Biochemist: The target is a bacterial DUF465 domain-containing protein.

Target sequence: MLGENHSIHHEFPDFHQKIDALVDADPTFKALVLEHDKLDKQIRGLEMRESPISDPEMERLKQERIRLKDTIYHRLG

Starting minibinder sequence: DEEEEDEEEGEEEEERLEEELKDLIEEYRFLREIKVEFRAENPDSDDPDDIEFIIALLNQIDGILDEIDKVQIPLEEIREARQ

In silico complex, binder last:
């Protein structure tokens, strides 16, 4: 679905308290969440209008978002 | 003729906006390439300095995407007016 919000809080609804605690306590985790959510916002913006970039370029961004989500998940677990 | 003058002004503005859009897209792609190459050299870094560098690149890209929006909106309006 185009423009769907994939923020870390939306991706991990059962982990809100742990995410908030790690963001407060771990600057590296906070920065990873910020990187992921910033990339997600850029993807959503590019999808919500006629995108100036190619489909392969968009796919690469989505793969990076997945990689960041996986990294964050491993830190949650 | 006022119609011919208005049409010529629209074509000049369209060309200016198209060139600006091309330049902005090239700058966007350049910044993305820097980010890709930085990650390739530092694939598993969770060093805060490395992450802050990435976030700075993303902030620059946000600015360029905002500039692209400022160009694409009037460009689309000009194109619609000419149809």
């Amino acid at each position: 679905m185009l423009g769907e919000n994939h923020s870390i809080h939306h991706e991990f609804p059962d982990f809100h308290q742990k995410i908030d605690a790690l963001v407060d306590a771990d600057p590296t985790f906070k920065a990873l969440v910020l990187e992921h959510d910033k990339l997600d916002k850029q993807i959503r913006g590019l999808e919500m209008r006629e995108s100036p970039i190619s489909d392969p370029e968009m796919e690469r961004l989505k793969q990076e978002r997945i990689r960041l989500k996986d990294t964050i998940y491993h830190r949650l677990g | 003729d006022e119609e011919e003058e208005d049409e010529e002004e629209g074509e000049e503005e369209e060309e200016r906006l198209e060139e600006e859009l091309k330049d902005l897209i090239e700058e966007y792609r350049f910044l993305r390439e820097i980010k890709v190459e930085f990650r390739a050299e530092n694939p598993d870094s969770d060093d805060p300095d490395d992450i802050e560098f990435i976030i700075a690149l993303l902030n620059q890209i946000d600015g360029i995407l905002d500039e692209i929006d400022k160009v694409q909106i009037p460009l689309e309006e000009i194109r619609e007016a000419r149809q």

None of these binders has been made or assayed; all structures and binding effects are predictions. What does the first edit, I54L, do?

Structural biologist: I54, in the binder's second helix, rests against target E35. The edit is computed to be favorable and is carried forward. Leucine keeps that contact, and binder R39 now also packs against E35, so the differently branched side chain may let both fit better.

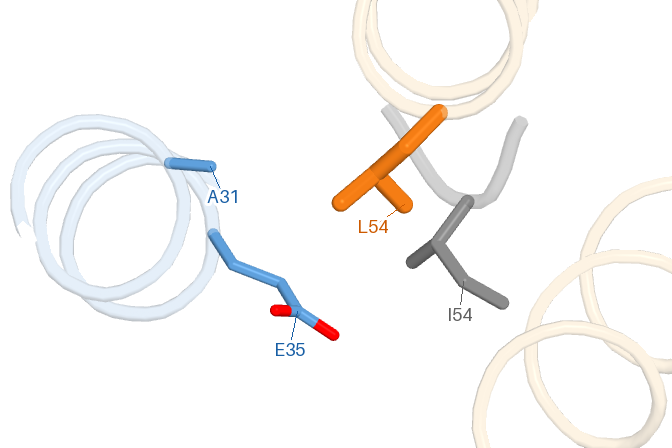
I54L near target A31 and E35, with the old side chain gray, the new one orange and target residues blue. Each close-up shows one of several predicted models, with close polar atoms joined by dashes; the discussion ignores those that don't recur across predictions.

Biochemist: What about L54Y/I55G on top of that?

Structural biologist: L54 lies against target E35, and its neighbor I55 against target L34. This candidate is expected to be a much weaker binder, with no reliable bound arrangement. Tyrosine may crowd the site, while glycine removes a nonpolar side chain and can loosen a helix, but their effects cannot be separated.

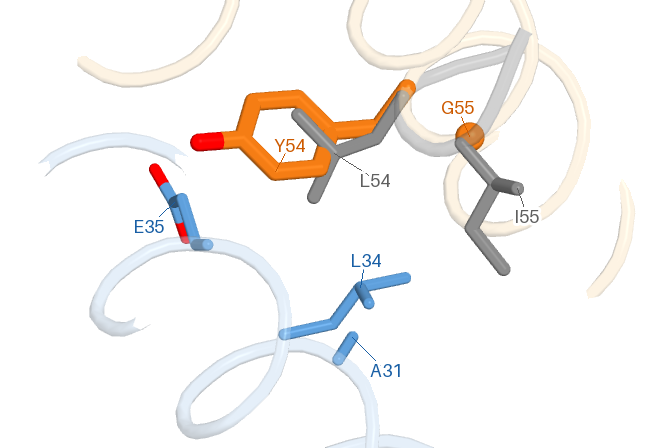
L54Y/I55G laid onto the earlier design's pose, with target A31, L34 and E35.

Biochemist: How does R39Y compare with the best design so far?

Structural biologist: R39, in the first helix, packs against target E35 and forms a salt bridge with it. Replacing it is computed to be unfavorable. Tyrosine still touches E35 and makes a hydrogen bond there, but a rigid, neutral ring probably suits this spot less than a flexible side chain.

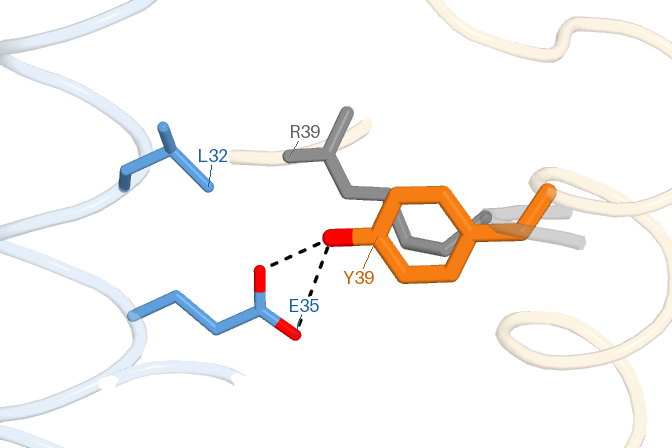
R39Y beside target L32 and E35.

Biochemist: And Y28F/L54K?

Structural biologist: Y28, in the first helix, hydrogen-bonds to target Q42 and leans on target I53, while L54 meets target E35. Together the edits are computed to be strongly unfavorable. Phenylalanine keeps the I53 contact but has no hydroxyl for Q42. Lysine only grazes E35, and binder R39 loses its packing there and sits near the like charge of target R67. Either edit could be responsible.

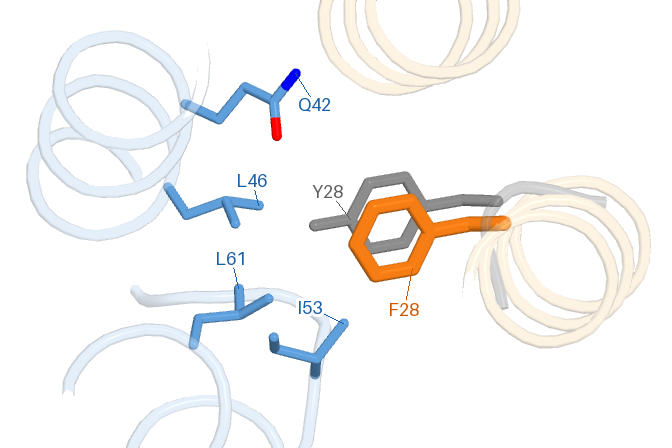
Y28F among target Q42, L46, I53 and L61.

Biochemist: What happens with R39Q?

Structural biologist: The arginine again starts with packing and a salt bridge at target E35. Predicted binding is essentially unchanged, and R39 stays. Glutamine hydrogen-bonds to E35; elsewhere, binder I51 gains contact with target T28 and binder R32 loses it with target L61. A flexible polar group seems able to stand in for the charge.

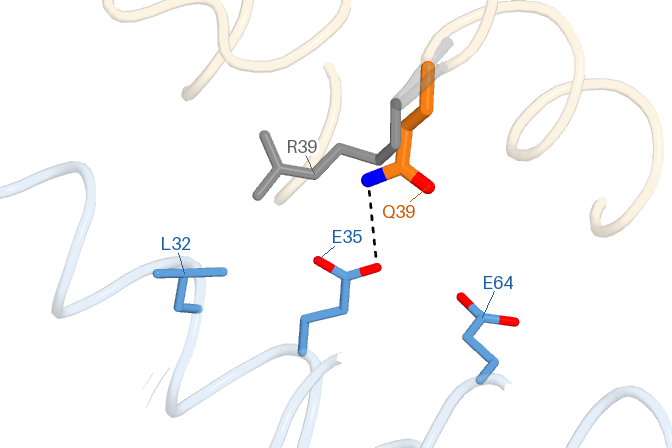
R39Q with target L32, E35 and E64.

Biochemist: How does R32Y/L58T fare?

Structural biologist: From the first helix, R32 lies along target L61 and pairs with target E64. From the second, L58 sits against target E35 and K38. A far weaker binder is expected, and it cannot be placed on the target with confidence. Removing a charge and a nonpolar contact together may undermine both helices' hold.

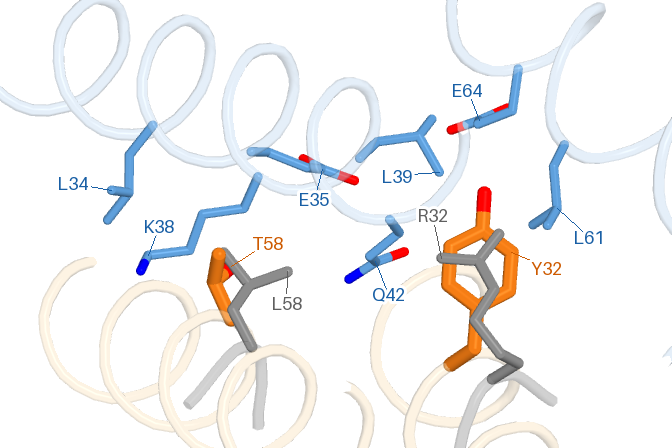
R32Y/L58T with target residues including E35, K38, L61 and E64.

Biochemist: What does D46S do?

Structural biologist: D46, in the binder's loop, only brushes target T28. The edit is computed to be roughly neutral and is not kept. Serine is just as marginal at T28, although binder E76 gains contact with target R49. This loop side chain probably contributes little.

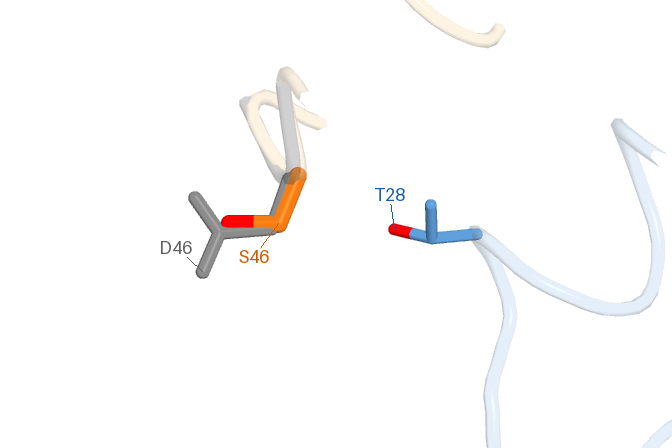
D46S next to target T28.

Biochemist: And the pair R39Y/E76W?

Structural biologist: R39 has its salt bridge and packing with target E35, while E76, late in the second helix, skims target R49 and E50. The candidate is expected to be a weaker binder. Tyrosine packs and hydrogen-bonds at E35, but tryptophan finds no lasting partner. Binder I51 picks up target T28, and binder N59 loses its hydrogen bond to target K38. R39Y alone is also unfavorable, so it may account for the result.

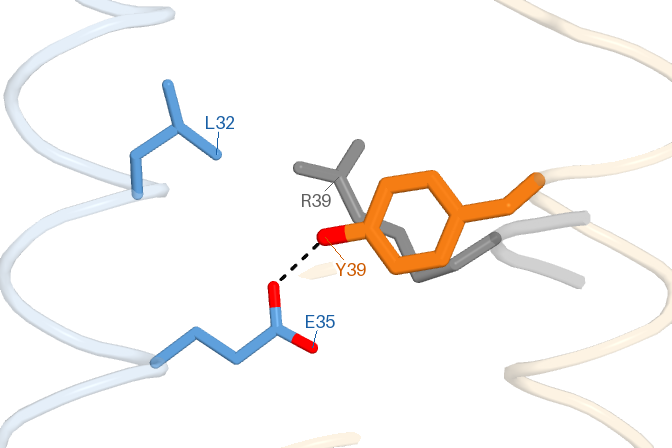
R39Y near target L32 and E35.

Biochemist: What comes of Y28P/L54F?

Structural biologist: Y28 engages target Q42 and I53, and L54 touches target E35. This combination is computed to be highly unfavorable, leaving no dependable model of the complex. Proline removes the aromatic ring and tends to break helices, and phenylalanine may be too bulky at 54, though neither edit is isolated.

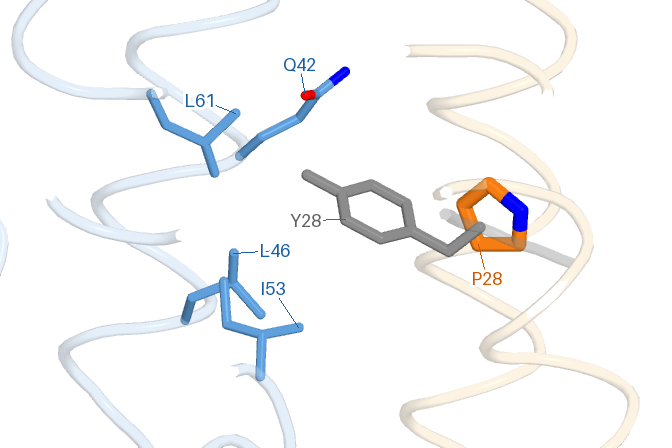
Y28P with target Q42, L46, I53 and L61.

Biochemist: How about I25L/R29E?

Structural biologist: Both lie in the first helix, where I25 touches target P52 and R29 packs and forms a salt bridge with target E57. Binding is expected to stay about the same, so neither edit is adopted. Leucine still meets P52, whereas glutamate has no persistent contact. The salt bridge may be worth little, as is common for exposed ones, unless leucine offsets its loss.

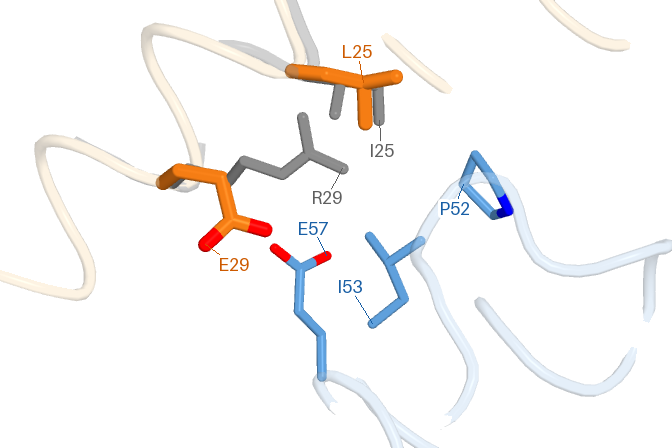
I25L/R29E beside target P52, I53 and E57.

Biochemist: What is the effect of R32V?

Structural biologist: R32 rests on target L61 and reaches the carboxylate of target E64. With valine there, a weaker binder is expected. The short side chain makes no stable contact, and binder R39 ends up close to positively charged target R67. Position 32 probably benefits from both arginine's reach and its charge.

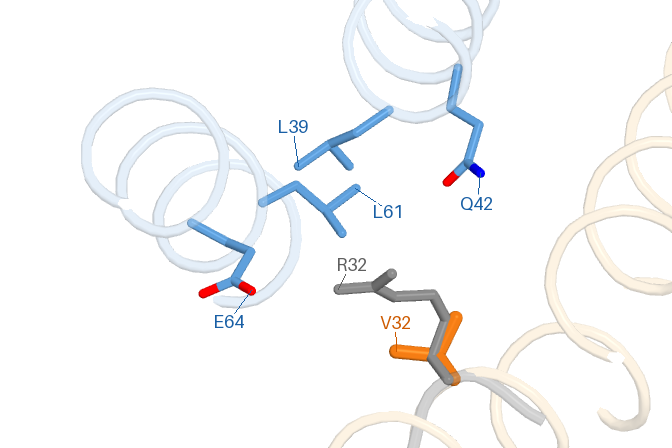
R32V among target L39, Q42, L61 and E64.

Biochemist: And D62A?

Structural biologist: D62, midway along the second helix, sits against target K38 and forms a salt bridge with it. This single edit is computed to be very unfavorable, and no trustworthy bound pose emerges. Alanine cannot pair with lysine, which suggests that this charge pair anchors the helix.

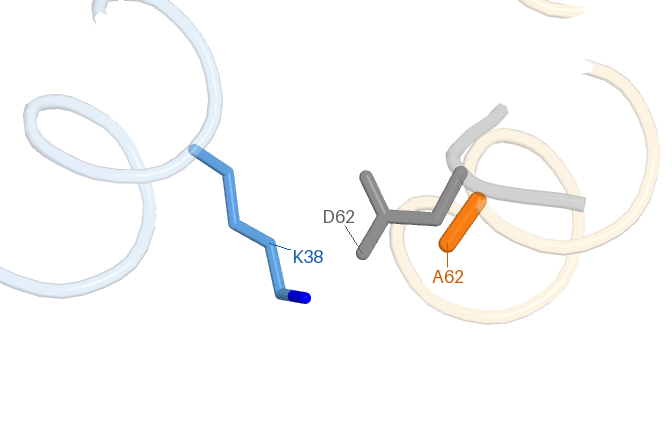
D62A laid onto the earlier design's pose, with target K38.

Biochemist: What do the predictions say about L58V/D69N?

Structural biologist: L58 contacts target E35 and K38, and D69, further along the same helix, forms a salt bridge with target R49. This candidate is expected to be a stronger binder, so both edits join I54L in the best design so far. Valine keeps leucine's contacts and adds target L34, while asparagine just brushes target G45. Binder Y28 gains packing with target Q42 and L46, as does binder I55 with target A31, although binder N59 loses its hydrogen bond to K38. The smaller valine may let the helices settle closer, but the credit belongs to the pair.

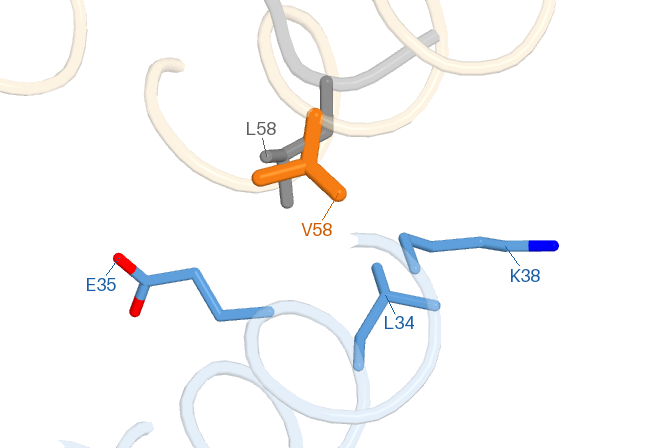
L58V with target L34, E35 and K38.

Biochemist: Starting from that design, what does R39A do?

Structural biologist: R39 still packs and pairs with target E35. The edit is computed to be strongly unfavorable. Alanine has no lasting target contact; binder Y28 also loses target L46, and binder R32 its salt bridge to target E64. Since glutamine is tolerated in the earlier design, the likely need is a flexible polar side chain long enough to reach E35.

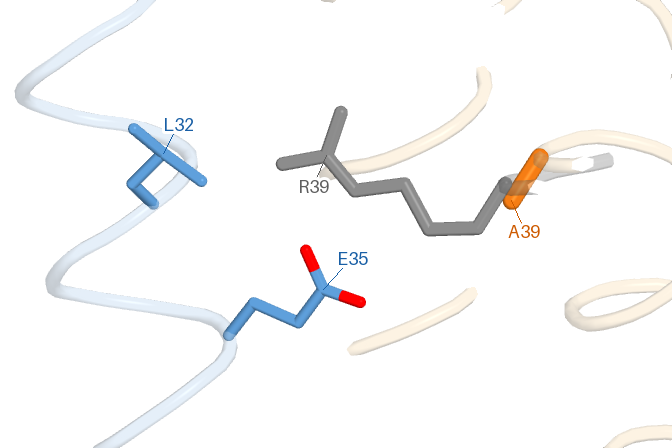
R39A beside target L32 and E35.

Biochemist: What about R39Y/P48E?

Structural biologist: R39 holds target E35 as before, and P48, at the start of the second helix, has no regular target contact. The result is expected to be a much weaker binder. Tyrosine again packs and hydrogen-bonds at E35, and glutamate stays unengaged. Binder I51 gains target T28, but binder Y28 and L54 lose their packing with target Q42 and E35, respectively. Tyrosine probably costs something again, and proline may help define where the helix begins, though the contacts cannot establish that.

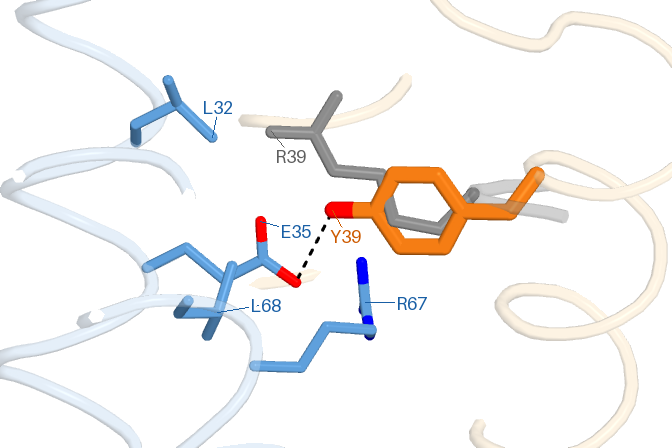
R39Y with target L32, E35, R67 and L68.

Biochemist: How does S45N/L54S turn out?

Structural biologist: S45, in the binder's loop, lightly touches target T28, and L54 rests on target E35. These edits are computed to be very unfavorable. N45 makes a backbone hydrogen bond with T28, but S54 has no steady partner. Binder Y28 loses its packing with target Q42 and L46, and target E64 pairs with binder R39 in place of R32. Losing leucine's nonpolar bulk plausibly shifts the interface, although the loop edit could contribute.

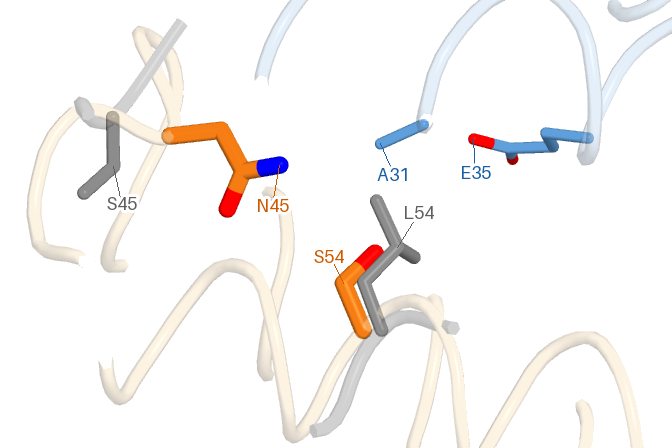
S45N/L54S with target A31 and E35.

Biochemist: Which design is best overall?

Structural biologist: The one carrying I54L/L58V/D69N. It is expected to be a much stronger binder than the starting design, and its interface is predicted with confidence.

Final sequence: DEEEEDEEEGEEEEERLEEELKDLIEEYRFLREIKVEFRAENPDSDDPDDIEFLIALVNQIDGILDEINKVQIPLEEIREARQ

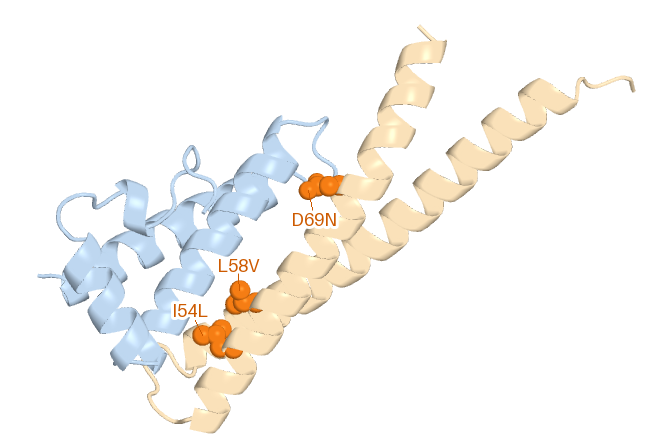
The whole final complex, with the target pale blue, the binder pale orange and side chains that differ from the start as orange spheres.

Biochemist: So what does this target want from a binder?

Structural biologist: The predictions favor two helices that combine modest nonpolar side chains with complementary charges. On the second helix, binder L54, I55 and V58 cover target A31, L34, E35 and K38, probably using the hydrocarbon stems of the charged residues. Position 62 wants an acid, which in the final model pairs with target K38 and K41.

On the first helix, the predictions favor tyrosine at 28 for target Q42 and L46, arginine at 32 for target L61 and E64, and a long, flexible polar residue at 39, arginine or glutamine, for target E35. Binder positions 25, 29 and 46 appear more tolerant, and the salt bridge from 69 can be given up, at least alongside L58V.

They argue against shortening binder residues 32, 39 or 62, and against tyrosine at 39. Candidates with an aromatic, charged or small polar residue at 54, or with glycine or proline placed within a contacting helix, also fare poorly, though each carries another edit that may share the blame.